Mutating a minibinder against a glutaredoxin domain-containing protein

The target was a glutaredoxin domain-containing protein from Mesangiospermae, or possibly one domain of it.

Target sequence: MERVSRMVSEKPVVIFSKNSCCMSHTIKSLFCDLGVHPSVHELDEMQRGREIEAALSRLGCNPTVPAVFIGGELVGGENEVMSLHLQRSLKPMLKRAGALWV

Starting binder sequence: SEEYREGFEEARRELEEEFERYRRRGGGGEAGMRALHRKLFEIVMRVAERLRDKLSPEEIAEFFRDFFSIARETFEELRRRNQ

Every structure and outcome here reflects a computed prediction of the interface, not a laboratory measurement.

The first step combined R38A in the binder's second helix with I60P and F64A in its third. Arg38 formed a salt bridge with target Asp33, Ile60 touched target Leu86, and Phe64 lay against target Met82, Ser83 and Leu86. When introduced together, these mutations were predicted to impair binding severely. The binder could no longer be placed reliably, and the starting design remained the baseline, the best design so far on which each step was built. The lost charge pair, the lost aromatic ring and a helix-breaking proline could each have contributed.

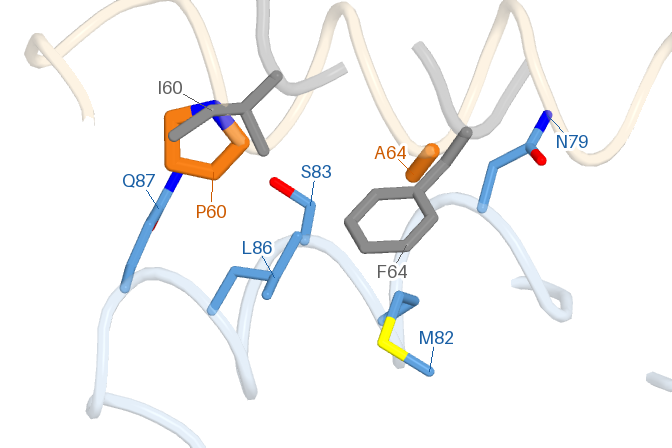
Binder mutations F64A and I60P beside target Met82, Ser83 and Leu86, with old side chains in gray, new ones in orange and target residues in blue. These views use one predicted model apiece and draw its polar contacts as dashes; the text goes by what most predictions agree on, which may be fewer bonds.

Binder Ala48, in the second helix, rested against target Leu86. When A48G was modeled, the stability of the complex was essentially unaffected, and alanine stayed. Glycine only grazed Leu86, while binder Asp53 gained a salt bridge to target Arg88 and binder Ile60 reached target Ser83. The methyl group probably contributed little, or these gains offset its loss.

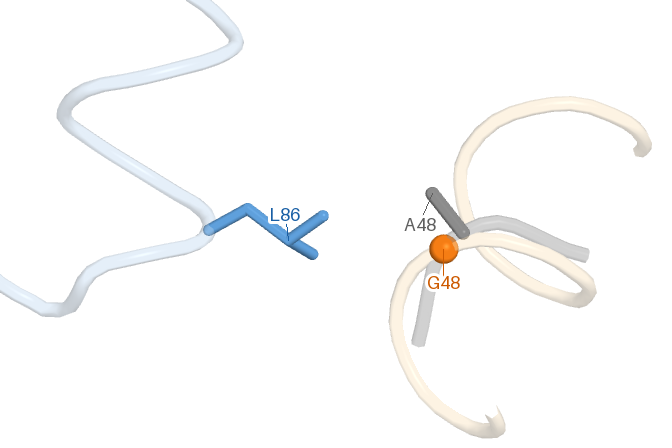
Binder mutation A48G beside target Leu86.

Consider M45S, which replaced a second-helix methionine touching target Met82 and His85. Relative to the baseline, predicted affinity was sharply lowered. No dependable bound arrangement emerged. A short, polar serine presumably could not cover the largely nonpolar surface that methionine had reached.

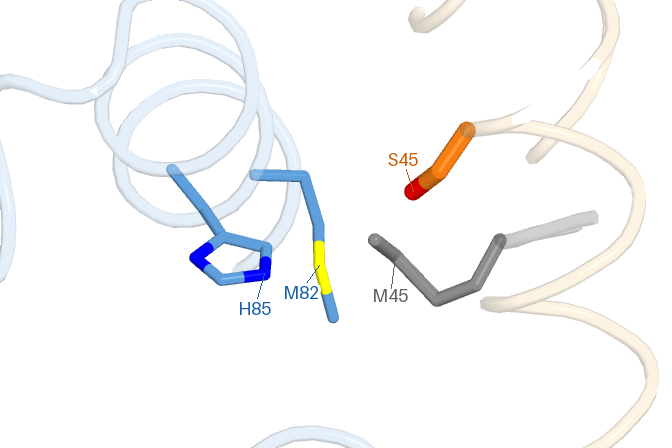
Binder mutation M45S beside target Met82 and His85.

T74M changed a third-helix threonine that had no lasting contact with the target. Taken on its own, it appeared to favor binding in the prediction, and it entered the baseline. Met74 made no lasting contact either. Elsewhere, binder Phe41 traded target Met82 for Thr26 and Asp33, and binder Asp53 paired with target Arg88. Methionine suits a helix better than the beta-branched threonine, so the benefit may have come indirectly, through the binder's fold.

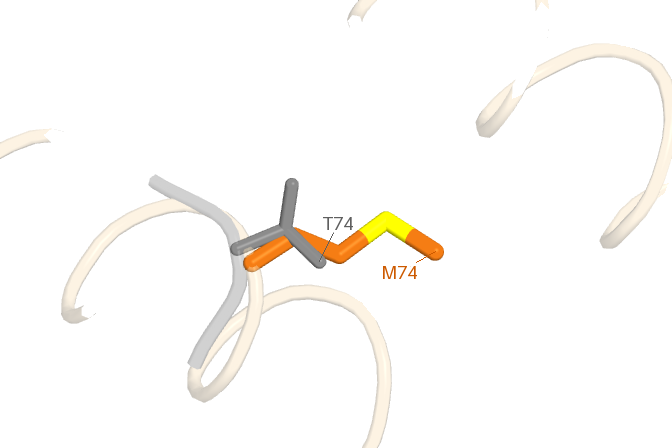
Binder mutation T74M, with no target residue near enough to be drawn.

F68Y added a hydroxyl to a third-helix ring that sat among target Met23, Thr26, Glu78, Asn79 and Met82. When introduced into this binder, it impaired predicted binding and was dropped. Tyrosine kept these partners except Asn79, while binder Phe75 gained target Met23 and binder Phe41 lost target Asp33. The site may have had little room for an extra polar group.

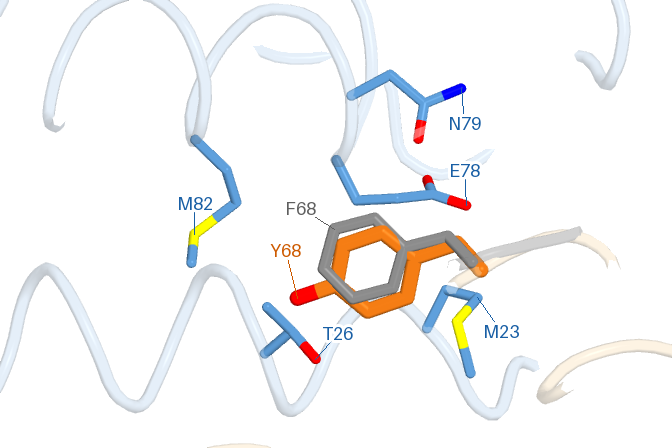
Binder mutation F68Y among target Met23, Thr26, Glu78, Asn79 and Met82.

Binder Leu40, in the second helix, leaned on target Met23. When L40I was modeled, the complex was destabilized. Isoleucine held no consistent contact with the target, and other contacts shifted both ways: binder Phe41 regained target Met82, for example, but the salt bridge from binder Asp53 to target Arg88 disappeared. Moving the side-chain branch closer to the backbone may have disturbed how the helix sat.

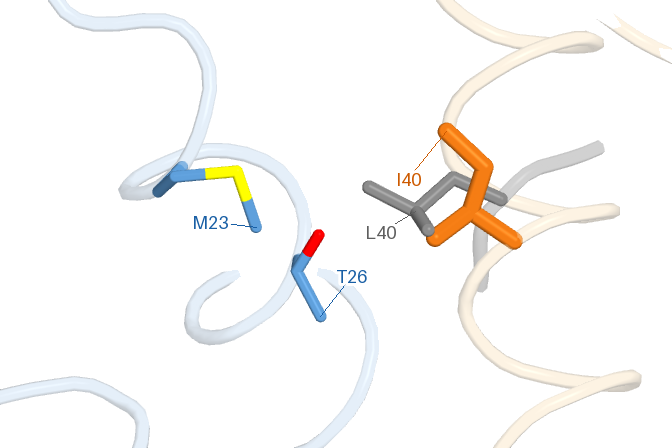
Binder mutation L40I beside target Met23 and Thr26.

Consider F75M, at a third-helix phenylalanine that touched target Cys22. Computed affinity fell far below that of the baseline, so the mutation was set aside. Methionine still touched Cys22, but farther away binder Arg52 lost its hydrogen bond to the backbone of target Leu86, and binder Asp53 and Ile60 parted from target Arg88 and Ser83, respectively. The local contact did not explain so large a drop.

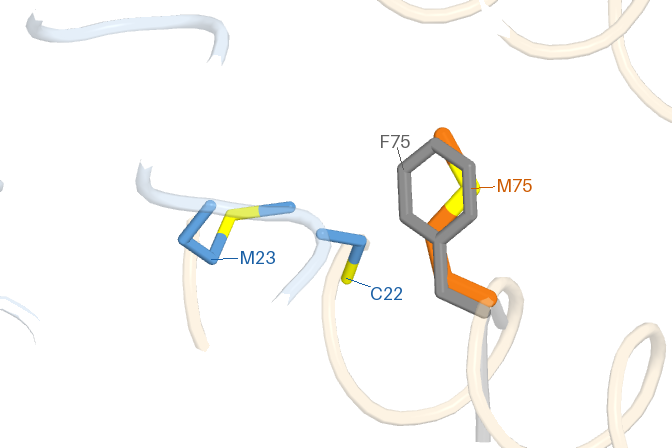
Binder mutation F75M beside target Cys22 and Met23.

A71I enlarged a third-helix alanine that only brushed target Met23. Taken on its own, it appeared to favor predicted binding strongly, and it joined T74M in the baseline. Ile71 still made only glancing contact with Met23. However, binder His37 shifted from target His25 to Met23 and Thr26, hydrogen bonding to the latter, and binder Phe41 left target Ser29 and Leu30. The added bulk may have helped by reseating the neighboring second helix.

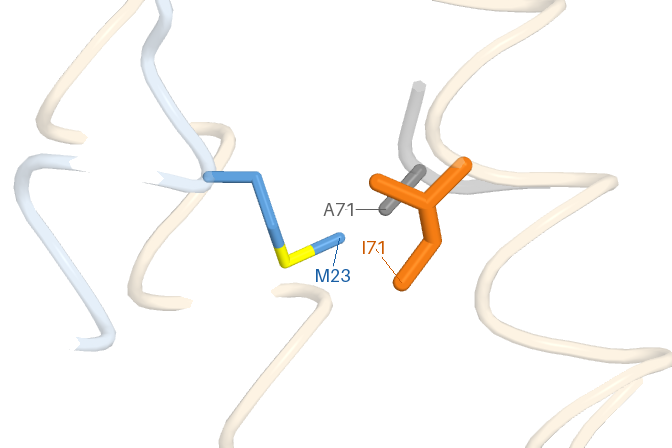
Binder mutation A71I beside target Met23.

The next step combined H37Q and L40H in the second helix with S69R in the third. His37 touched target Cys22, Met23 and Thr26 and hydrogen bonded to Thr26, whereas neither Leu40 nor Ser69 consistently reached the target in this baseline. When introduced together, the mutations were predicted to impair binding. Gln37 hydrogen bonded to Thr26 and the Cys22 backbone and lay against Cys22, but both it and binder Phe41 lost target Met23. Binder His40 and Arg69 found no regular partners. Poorer coverage of Met23 was a plausible cause, although this step could not separate the mutations.

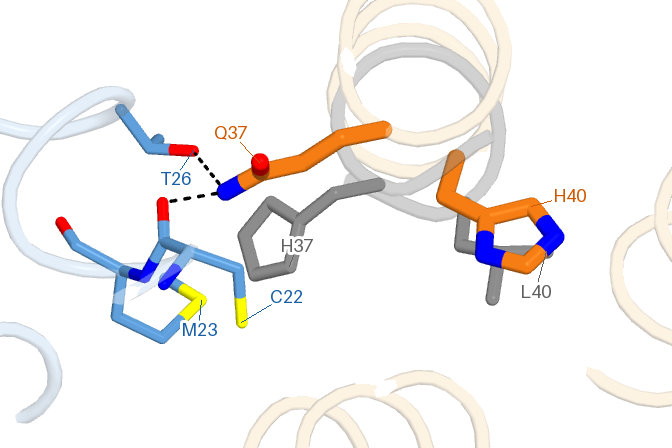
Binder mutations H37Q and L40H beside target Cys22, Met23 and Thr26.

Binder Glu49, in the second helix, lay against target Leu86. When E49D was modeled, the complex was destabilized. Aspartate scarcely reached Leu86, and binder His37 lost its packing against target Thr26. Since the charge was unchanged, the likely costs were the shorter side chain and aspartate's weaker preference for helices.

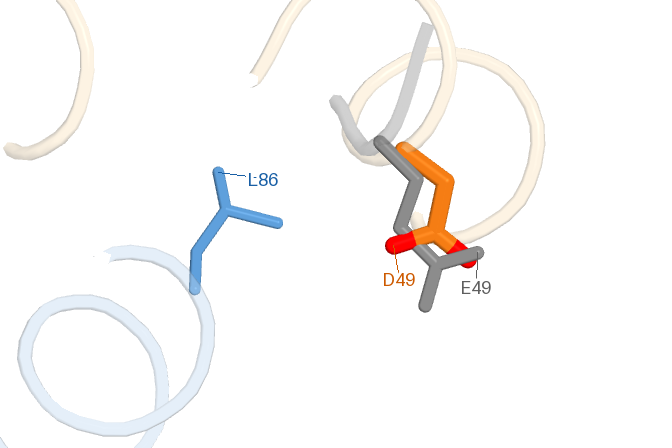
Binder mutation E49D beside target Leu86.

Consider V47I, at a second-helix valine with no persistent target contact. Relative to the baseline, predicted affinity was neither clearly raised nor lowered, and valine was retained. Isoleucine also stayed out of the interface, although binder Ile60 lost target Ser83. A conservative change away from the binding surface was probably easy to accommodate.

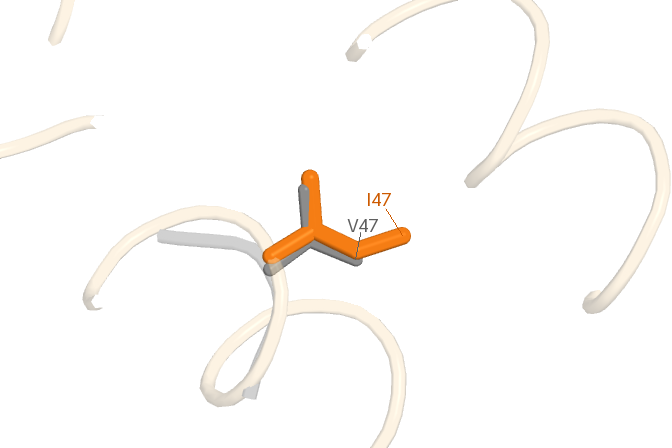
Binder mutation V47I, with no target residue near enough to be drawn.

F68I removed the third-helix ring that now contacted target Met23, Glu78, Asn79 and Met82. Taken on its own, it appeared to disfavor binding strongly in the prediction. Isoleucine kept the other partners but missed Met82. Binder Arg72 also stopped packing against target Met23 and Pro63, and binder Ile60 lost target Ser83. Being hydrophobic seemed insufficient here without the reach and flat face of the ring.

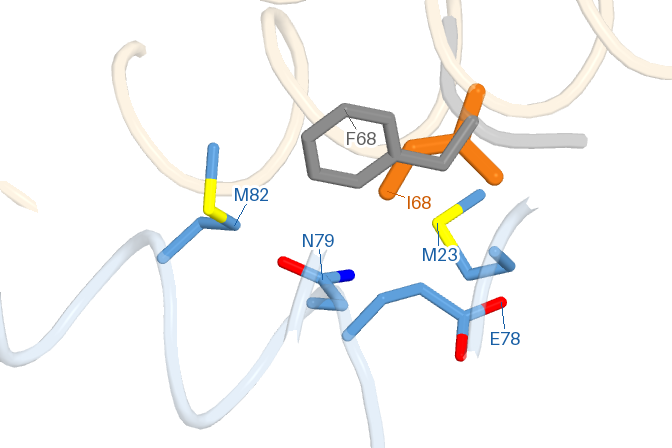
Binder mutation F68I among target Met23, Glu78, Asn79 and Met82.

F41H altered a second-helix phenylalanine that spanned target Met23, Thr26 and Met82. When introduced into this binder, it greatly impaired predicted binding. Histidine retained only Thr26, although binder His37 gained a hydrogen bond to the backbone of target Cys22. The smaller, more polar ring was probably a poor partner for the target's methionines.

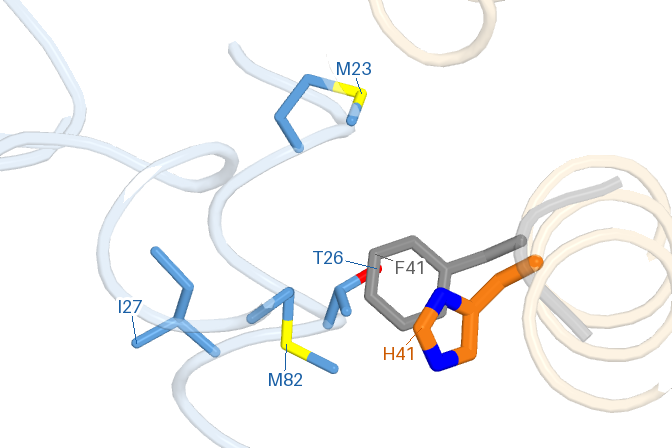
Binder mutation F41H beside target Met23, Thr26, Ile27 and Met82.

The following step returned to binder Phe68, still nestled among target Met23, Glu78, Asn79 and Met82. When F68H was modeled, the complex was severely destabilized. The binder's position became too uncertain to assign contacts. Together with the tyrosine and isoleucine results, this suggested a site that preferred a ring both large and nonpolar.

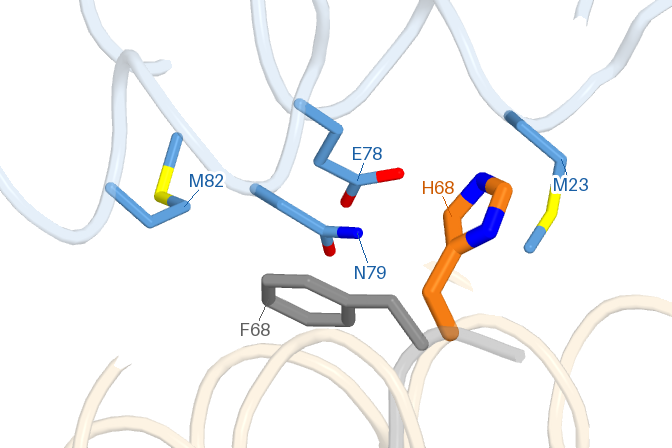
Binder mutation F68H among target Met23, Glu78, Asn79 and Met82.

Consider I60F, F68S and R72K together, all in the third helix. Ile60 touched target Ser83, Leu86 and Gln87, and Phe68 occupied its site beside target Met23 and Met82. Arg72 lay against target Met23 and Pro63, hydrogen bonded to the backbone of target Val65 and formed a salt bridge with target Glu78. Expected affinity was much lower than that of the baseline, and no trustworthy placement was found. Losing Phe68 was a likely contributor given the earlier steps, but the effects of I60F and R72K remained unknown.

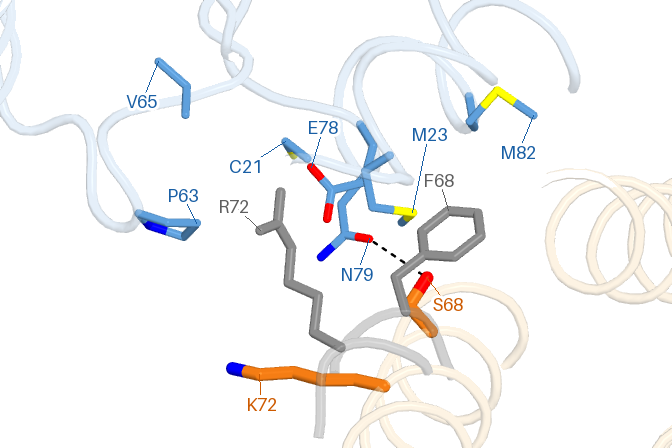
Binder mutations F68S and R72K near target Met23, Pro63, Val65, Glu78 and Met82.

H37Q was then tried alone, replacing the second-helix histidine that touched target Cys22, Met23 and Thr26. Taken on its own, it appeared to disfavor predicted binding. Glutamine kept the Cys22 contact and the hydrogen bond to Thr26, but no longer packed against Met23 or Thr26, and binder Phe41 again lost Met23. Preserving the hydrogen bond was apparently not enough when the surrounding packing loosened.

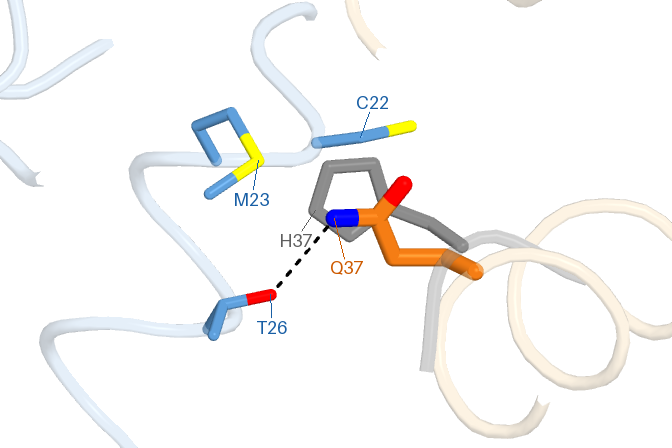
Binder mutation H37Q beside target Cys22, Met23 and Thr26.

F41M put a flexible nonpolar chain in place of the second-helix ring touching target Met23, Thr26 and Met82. When introduced into this binder, it was predicted to impair binding. Methionine held Met23 and Thr26 but missed Met82. The penalty was smaller than with histidine, suggesting that nonpolar character did part of the job and the breadth of the ring did the rest.

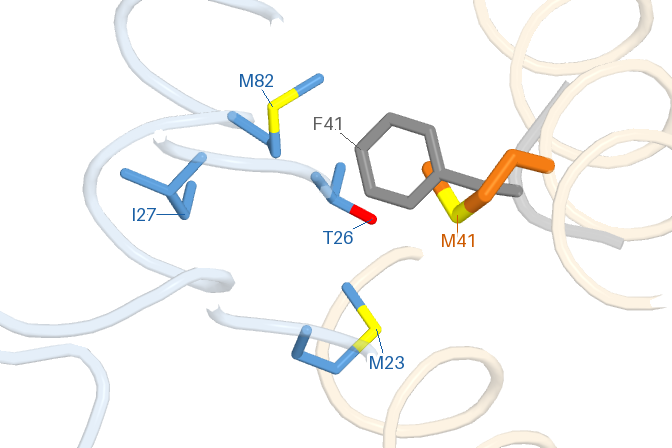
Binder mutation F41M beside target Met23, Thr26, Ile27 and Met82.

Another step combined H37V in the second helix with F67L and F75M in the third. His37 contacted target Cys22, Met23 and Thr26, Phe67 had no regular target partner, and Phe75 touched target Cys22. When these mutations were modeled, the complex was stabilized, and all three entered the baseline. Val37 touched only Cys22, while Leu67 and Met75 made no lasting target contact. Binder Phe41 gained target Glu78, binder Met45 gained target Leu86 and binder Ile71 settled onto target Met23, although binder Ile60 lost target Ser83. The helices may have repacked more favorably, but no single mutation could be credited. F75M had been very costly alone in an earlier baseline, so its effect may have depended on its neighbors.

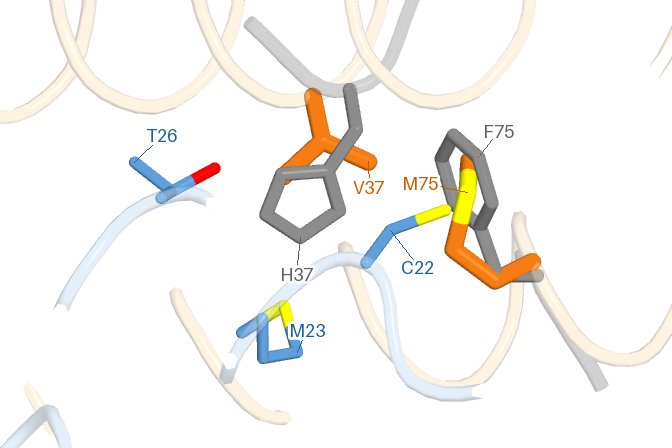
Binder mutations H37V and F75M beside target Cys22, Met23 and Thr26.

The best design overall therefore carried H37V, F67L, A71I, T74M and F75M. It was predicted to bind far better than the starting design, and its interface was modeled with confidence.

Final binder sequence: SEEYREGFEEARRELEEEFERYRRRGGGGEAGMRALVRKLFEIVMRVAERLRDKLSPEEIAEFFRDLFSIIREMMEELRRRNQ

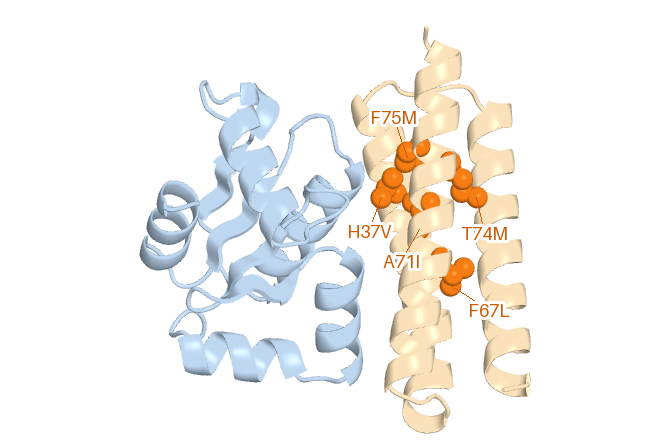
The whole final complex, with the target in pale blue, the binder in pale orange and side chains that differ from the start as orange spheres.

For this target, the predictions favored nonpolar coverage of its Met23, Met82 and Leu86. Phenylalanines at binder positions 41 and 68 each bridged the two target methionines and outperformed every replacement tried. Binder Met45 supplied a long nonpolar chain to target Met82 and Leu86. Binder Ile60 and Phe64 also covered Leu86, though neither was mutated alone, and beside that leucine glutamate was preferred to aspartate at binder position 49. Isoleucine at binder position 71 and methionine at 74 each helped, probably at least partly through the arrangement of the helices.

Polar contacts bordered this core, with binder Arg72 reaching target Glu78 and the Val65 backbone, binder Arg34 reaching target His25 and the Asn19 backbone, and binder Arg79 reaching the backbone of target Ser20. Their individual worth was not tested. The predictions argued against smaller or more polar side chains at binder positions 41 and 68, serine at 45, isoleucine at 40 and glutamine at 37, and they supported binder Val37, Leu67 and Met75 only as a set.